The target was a heavy-metal-associated (HMA) domain-containing protein from Haematospirillum, and the sequence used may represent one domain of it. The binding site comprised a strand near the N terminus, a loop and the helix it leads into, and the C-terminal tail.

Target sequence: MAELTIKISGMTCSGCARTVEKAVMGIPGVTSARVDLSRQEVTLEAQETLQLSTVQKAVEQAGFDIRAD

Starting nanobody (VHH): DVQLVESGGGSVQAGGSLRLSCAASGKPISNYIHGWFRQAPGKEREGVAAGTGSDAITYYADSVKGRFTVSLDNAENTVYLQMNSLKPEDTALYYCAANSNGLLSLSDLSVWDYWGQGTQVTVSS

Predicted complex (target, then binder):
Amino acid sequence: MAELTIKISGMTCSGCARTVEKAVMGIPGVTSARVDLSRQEVTLEAQETLQLSTVQKAVEQAGFDIRAD
Amino acid sequence: DVQLVESGGGSVQAGGSLRLSCAASGKPISNYIHGWFRQAPGKEREGVAAGTGSDAITYYADSVKGRFTVSLDNAENTVYLQMNSLKPEDTALYYCAANSNGLLSLSDLSVWDYWGQGTQVTVSS
Repeated sequence: MAELTIKISGMTCSGCARTVEKAVMGIPGVTSARVDLSRQEVTLEAQETLQLSTVQKAVEQAGFDIRAD
Repeated sequence: DVQLVESGGGSVQAGGSLRLSCAASGKPISNYIHGWFRQAPGKEREGVAAGTGSDAITYYADSVKGRFTVSLDNAENTVYLQMNSLKPEDTALYYCAANSNGLLSLSDLSVWDYWGQGTQVTVSS
């Protein structure tokens, strides 16, 4: 398993955090997710090989954007 | 095709810091997933860190999490690995790598299409 951190735009409330958490938990191979609202980040544990387009689609379909710093 | 050249390696005492650079040429490095790997004498090459072209998604091996940070400077077409709180076990030849296939893997070296020559990091106790 490996750990990814994803920066999310617009994730400012607990309801948003829950929505993002559910979306990333739906990605095949993801085993856990935790949200840090103060940093607008989600950290997930997954298989050591992931297709990044799958991660991006899950976040976008949940209604959020991946934040470019 | 992108070409990668690492620099910034050296000797440092435990607890110290170094910043490695990976200068890209030929293509913008932001079009690739970038990664850092290392190989200690007598050991297999292992994944250290990776990031997308904006570093909006970053990925770290457990052994370096909290100590190493990957970053990208698009204006310089260069990827950086900031290494803090260095330990003797971080001693290795460090490689920069890139792929355009959209796969992020710290364990499967075959997904990485482009590699640099390596830069040596030595951490003494």

All structures and outcomes here reflect how a computational model saw the interface, and none was measured in a laboratory. Residues are numbered sequentially along each chain, not by an antibody scheme, and belong to the nanobody unless marked as the target's. Each trial was compared with the parent sequence, meaning the best design up to that point.

In the starting model, CDR2 paired with the target's strand through backbone hydrogen bonds from Ala56 to target Lys7 and from Thr58 to target Thr5. Ile57 lay against target Ile6 and Ile66, and framework Lys65 formed a salt bridge with target Glu3. CDR3 ran along target Thr49 to Leu52.

The first trial, Leu103Tyr in CDR3, was predicted to weaken binding. Leucine had rested against target Thr49 and Gln51, whereas with tyrosine the nanobody could not be placed reliably. The larger, rigid ring may have been hard to accommodate in this version of the interface.

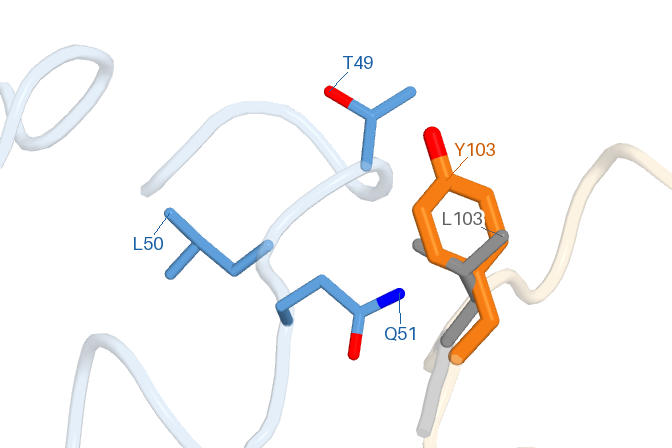
Leu103Tyr beside target Thr49, Leu50 and Gln51, with the old side chain in gray, the new one in orange and target residues in blue. Throughout, dashed lines are the polar contacts of just the one model drawn; the text goes by what most predictions agree on, which may be fewer bonds.

Leu106Gly, also in CDR3, lowered the predicted binding strength. Leu106 had made no consistent contact with the target, yet the glycine variant gave no dependable complex. Glycine removes the side chain and frees the backbone, so the leucine may have helped hold the loop in shape.

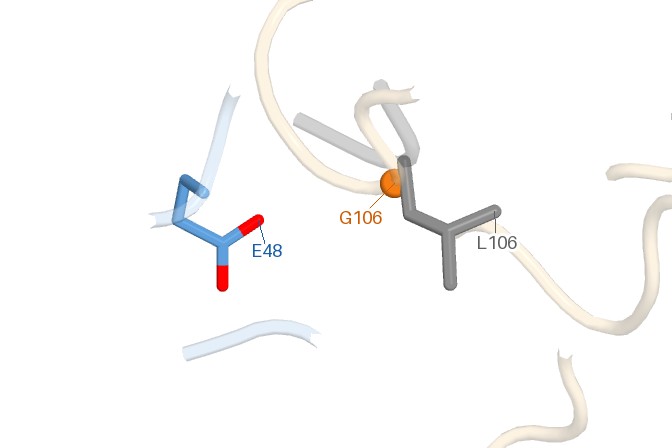
Leu106Gly near target Glu48.

At the next position, Ser107Glu was expected to weaken binding. The serine likewise had no steady partner, and the variant's placement was uncertain. A longer, charged side chain may have fitted poorly beside the target's loop, which carries the acidic Glu48.

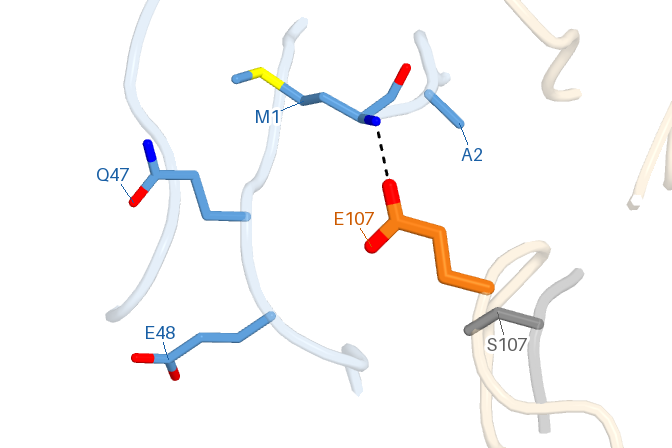
Ser107Glu with target Met1, Ala2, Gln47 and Glu48.

Weaker binding was also predicted for Ile33Met in CDR1. Isoleucine had pressed against target Leu52 on the helix, but methionine yielded no trustworthy arrangement. Both are hydrophobic, which suggested that the compact, branched shape of isoleucine suited this contact better than a flexible chain.

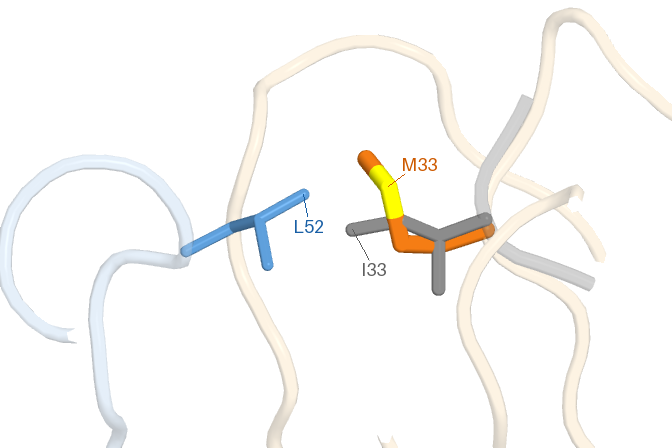
Ile33Met beside target Leu52.

Leu103Phe was predicted to weaken binding. As with tyrosine, the contacts of leucine with target Thr49 and Gln51 gave way to an unresolved interface. Because phenylalanine lacks the hydroxyl, that group alone was unlikely to explain the earlier result.

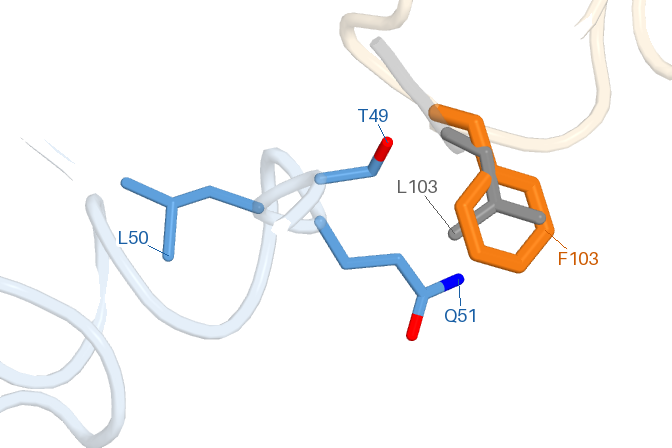
Leu103Phe with target Thr49, Leu50 and Gln51.

Ser105Asp in CDR3 reduced the computed binding strength. Serine had touched target Thr49 and hydrogen-bonded to it, and with aspartate no binding mode was well supported. Aspartate cannot ordinarily donate a side-chain hydrogen bond, and its charge may have been unwelcome near target Glu48.

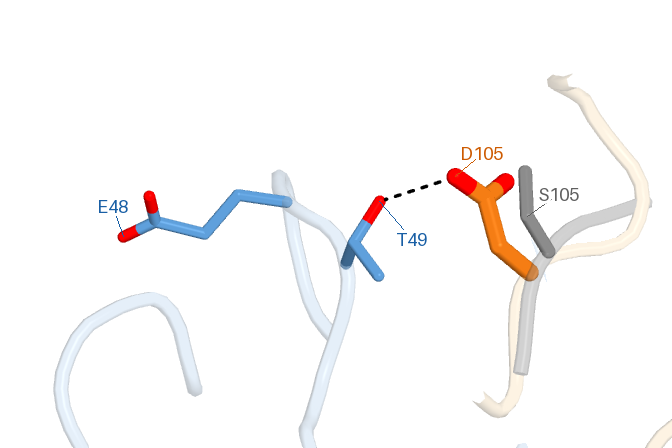
Ser105Asp beside target Glu48 and Thr49.

Tyr59Thr in CDR2 was predicted to strengthen binding and became the parent sequence. Tyrosine had covered target Ala2, Glu3 and Leu4 and hydrogen-bonded to the backbone of target Glu48. Threonine instead bonded to the backbone of target Glu3 while still touching target Leu4.

CDR3 rearranged as well. Leu104 gave up its backbone bond with target Leu50 and met target Leu4, Ser105 left target Thr49 to bond with target Glu48, and the Ser107 backbone also bonded to that glutamate. Removing the ring appeared to let CDR3 settle around the acidic side chain.

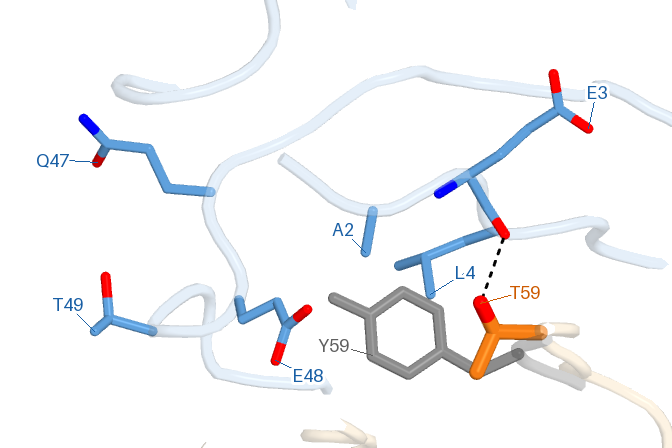
Tyr59Thr with target Ala2, Glu3, Leu4, Gln47, Glu48 and Thr49.

The paired changes Ile57Leu/Ser107Asp were predicted to weaken binding greatly. Ile57 had sat among target Ile6, Leu52 and Ile66, and Ser107 had bonded to target Glu48 through both backbone and side chain. The variant could not be positioned with confidence. Leucine may have mismatched the hydrophobic patch, or aspartate may have repelled the glutamate, but the effects were not separated.

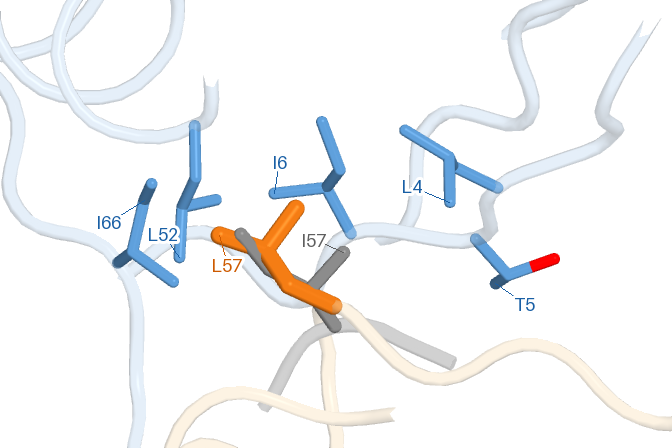
Ile57Leu with target Leu4, Thr5, Ile6, Leu52 and Ile66.

Leu103Tyr, retried on the parent sequence carrying Thr59, was again predicted to weaken binding. This time tyrosine lay on target Thr49 and Gln51, just as leucine had. Contact with target Leu4 passed from Leu104 to Ile57. The ring thus added no new partner, although the contacts did not clearly explain the decline.

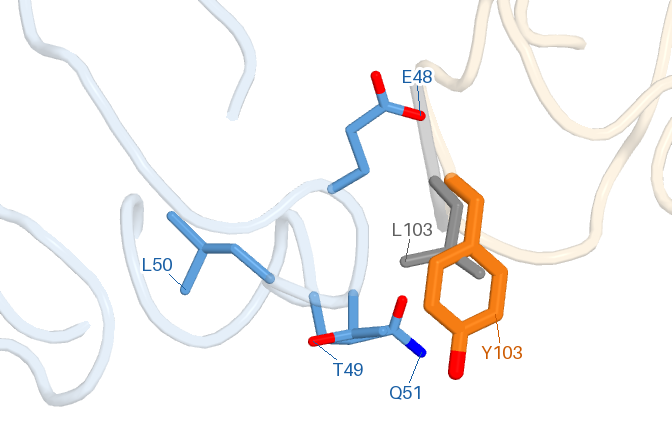
Leu103Tyr with target Glu48, Thr49, Leu50 and Gln51.

For Thr52Trp in CDR2, the prediction was much stronger binding, and the change was carried forward. Threonine had only grazed target Leu52 in the parent sequence, whereas tryptophan packed against it. Nearby, Asp55 came up against target Lys7 and formed a salt bridge, while Leu104 lost touch with target Leu4. The broad indole ring probably buried more of the target's leucine and may have steadied CDR2.

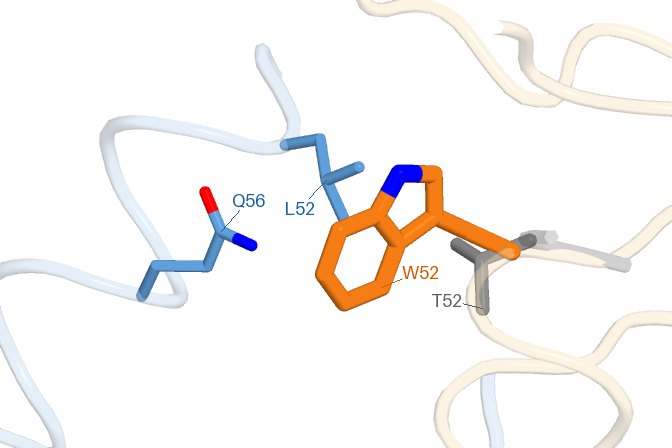
Thr52Trp beside target Leu52 and Gln56.

Gly102Pro/Ser105Thr in CDR3 was predicted to weaken binding sharply. Pro102 kept the backbone bond with target Leu52, and Thr105 kept the bond to target Glu48. Elsewhere, Ala56 reached target Arg67 and Leu104 regained target Leu4, but Asp55 parted from target Lys7 and Asn101 lost its backbone bond to target Gln51. Either the proline ring or the added methyl could have nudged the loop and disturbed these more distant contacts.

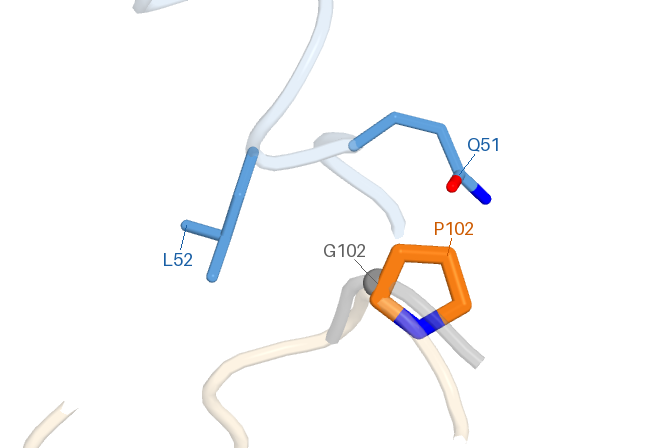
Gly102Pro beside target Gln51 and Leu52.

Gly53Lys in CDR2 left predicted binding essentially unchanged, and the parent sequence was retained. Glycine had brushed target Asp69, and lysine only skimmed target Ala68, while Ile57 picked up target Leu4. No salt bridge formed with the acidic tail, so the lysine probably remained mostly in solvent.

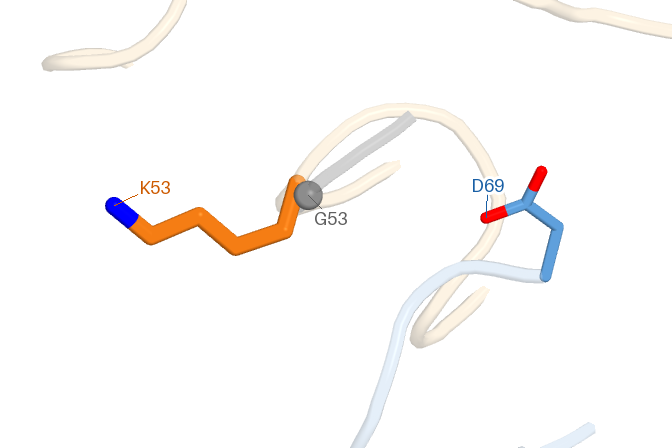
Gly53Lys near target Asp69.

A large drop in binding strength was predicted for Thr58Leu/Asn101Leu, in CDR2 and CDR3 respectively. Leu58 preserved the backbone pairing with target Thr5, but Leu101 scarcely reached target Gln51, to which the Asn101 backbone had bonded. The nanobody shifted, breaking the salt bridge from Asp55 to target Lys7 and the bonds from Ser105 and Leu106 to target Glu48. Both changes made a polar side chain hydrophobic, and neither could be singled out.

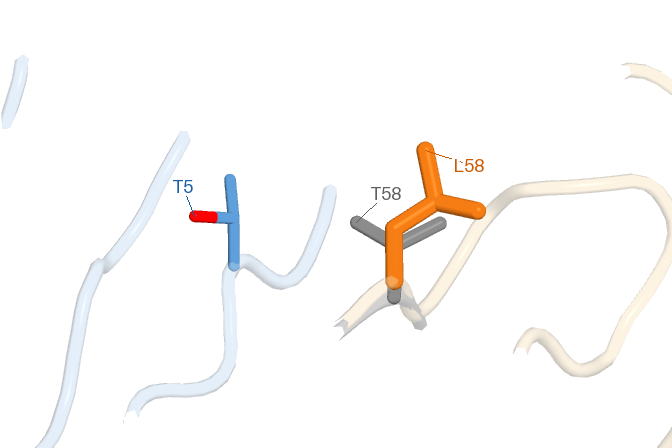
Thr58Leu beside target Thr5.

Trp52Leu was predicted to weaken binding. The new leucine still lay against target Leu52, but the Leu106 backbone lost its bond to target Glu48. Together with the earlier threonine comparison, this suggested that the position benefited from a large surface, which leucine supplied only in part.

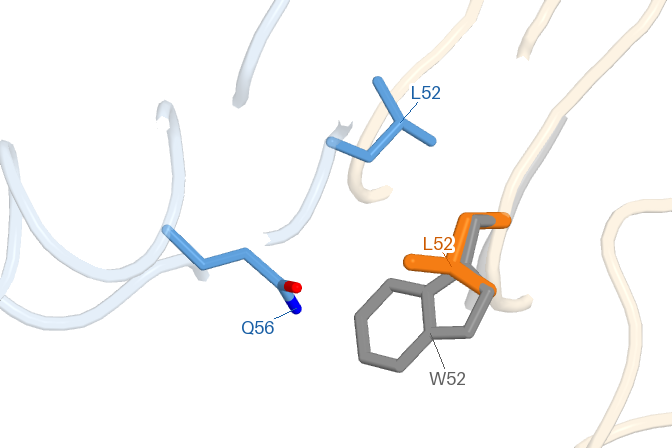
Trp52Leu beside target Leu52 and Gln56.

The reversion Thr59Tyr gave much weaker predicted binding. In place of threonine's bond to the backbone of target Glu3, tyrosine spread over target Ala2, Glu3, Leu4 and Glu48 and bonded to the backbone of target Gln47 and Glu48. Leu104 and Ser105 returned to target Leu50 and Thr49, Ser105 and Leu106 released target Glu48, and Ile57 left target Leu52. Tyrosine's own extensive contacts apparently came at the cost of a better arrangement of its neighbors.

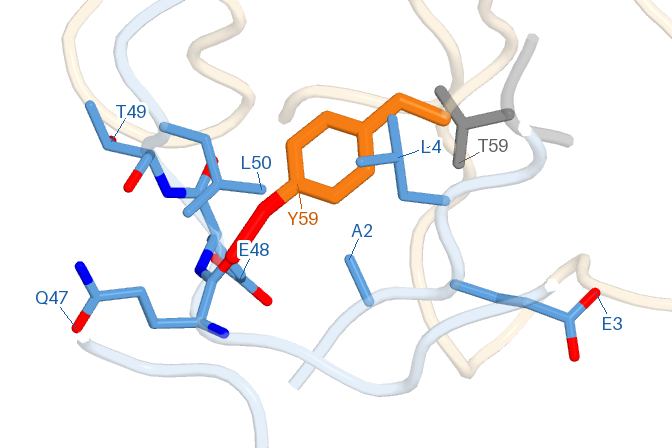
Thr59Tyr with target Ala2, Glu3, Leu4, Gln47, Glu48, Thr49 and Leu50.

Gly53Pro was predicted to weaken binding substantially. A glancing contact with target Asp69 became an equally faint one with target Ala68. Asp55 no longer packed against target Lys7, and Leu106 lost its bond to target Glu48, although Leu104 met target Leu4. Since lysine had been tolerated here, the likely cause was proline's constraint on the backbone next to Trp52.

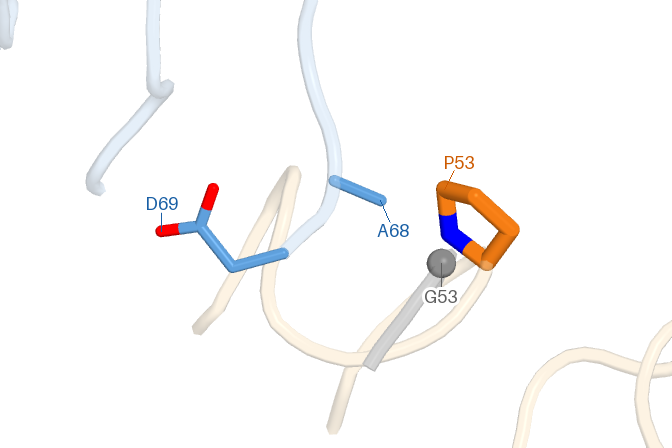
Gly53Pro near target Ala68 and Asp69.

With Thr58Ile, computed binding was far weaker. Threonine had paired through its backbone with target Thr5, and isoleucine left the complex poorly defined. Both residues are beta-branched and favor strands, so the lost hydroxyl or the added bulk probably mattered. Either reading also fitted the earlier variant containing Leu58.

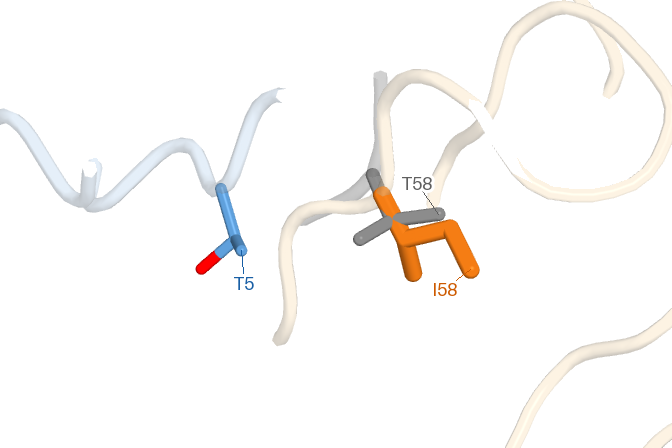
Thr58Ile beside target Thr5.

Leu103Tyr/Leu104Phe in CDR3 was predicted to strengthen binding, and the pair entered the parent sequence. Tyr103 kept the contacts with target Thr49 and Gln51. Leu104 had touched target Leu52, whereas Phe104 spanned both that residue and target Leu4. Ile57 exchanged target Leu52 for target Leu4, and Asp55 retained its salt bridge to target Lys7 despite looser packing. A ring bridging the target's strand and helix was a plausible source of the gain, given that Tyr103 alone had fared worse in earlier backgrounds. However, Phe104 was never tested separately.

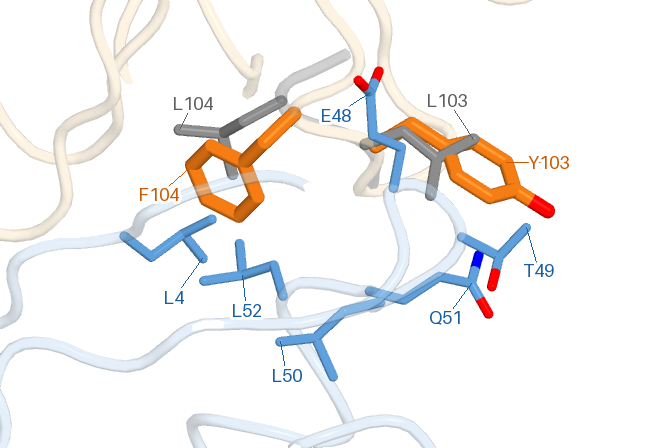
Leu103Tyr/Leu104Phe with target Leu4, Glu48, Thr49, Leu50, Gln51 and Leu52.

Gly53Arg/Ser107Arg was predicted to weaken binding markedly. Where glycine had no stable partner, Arg53 hydrogen-bonded to target Gln56. Trp52 also reached that glutamine, and Tyr103 bonded to target Gln51. Arg107, however, lost the serine's bonds to target Glu48 and only brushed it and target Met1, while Leu106 lost its bond there too. Despite its complementary charge, arginine may have been too long for this spot, though the pairing left that unproven.

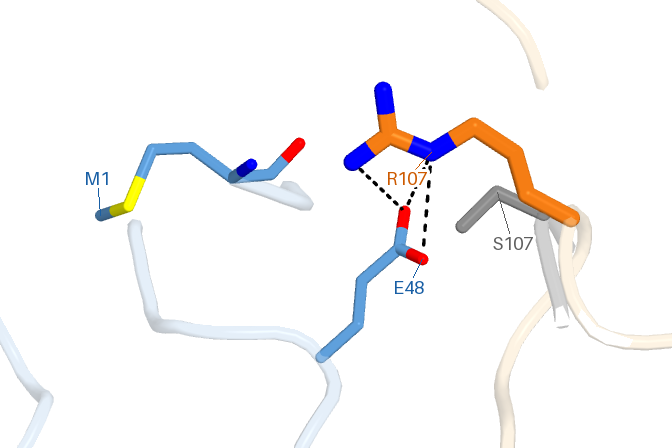
Ser107Arg near target Met1 and Glu48.

The best design overall carried Thr52Trp/Tyr59Thr/Leu103Tyr/Leu104Phe. It was predicted to bind much more strongly than the starting nanobody, and its interface was modelled with confidence.

Final sequence: DVQLVESGGGSVQAGGSLRLSCAASGKPISNYIHGWFRQAPGKEREGVAAGWGSDAITTYADSVKGRFTVSLDNAENTVYLQMNSLKPEDTALYYCAANSNGYFSLSDLSVWDYWGQGTQVTVSS

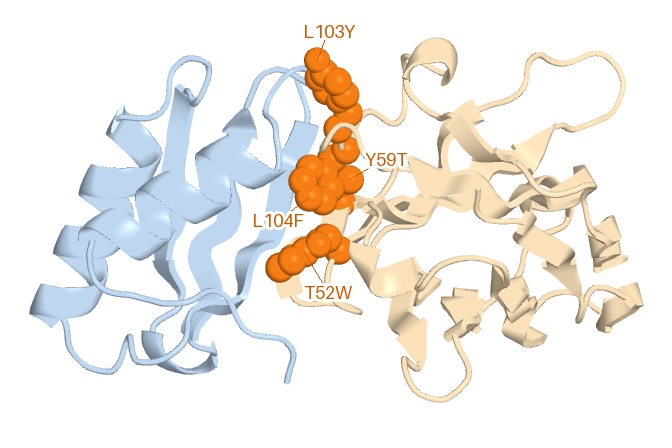
The whole final complex, with the target in pale blue, the nanobody in pale orange and side chains that differ from the start as orange spheres.

The predictions favored a binder that covered the hydrophobic surface between the target's strand and helix. Target Leu52 was best met by a large aromatic at position 52 and a branched isoleucine at 33. Ile57 lay on target Leu4, Ile6 and Ile66, and Phe104 bridged target Leu4 and Leu52, with Tyr103 favored only alongside it.

Around this core, the preferred contacts were polar. Ala56 and Thr58 paired with the target's strand, with small, hydroxyl-bearing threonines preferred at 58 and 59, while Asp55 and Lys65 matched the charges of target Lys7 and Glu3. The backbones of Asn101 and Gly102 held target Gln51 and Leu52, and Ser105, Leu106 and Ser107 gathered hydrogen bonds around target Glu48.

The predictions argued against tyrosine at 59, larger hydrophobic residues at 58, proline at 53, glycine at 106 and acidic residues at 105 or 107. Variants containing Leu57, Leu101, Pro102, Thr105, Arg53 or Arg107 also fared poorly, though each was tested only in a pair. Added contacts generally did not improve predicted binding when they came with the loss of hydrogen bonds to target Glu48.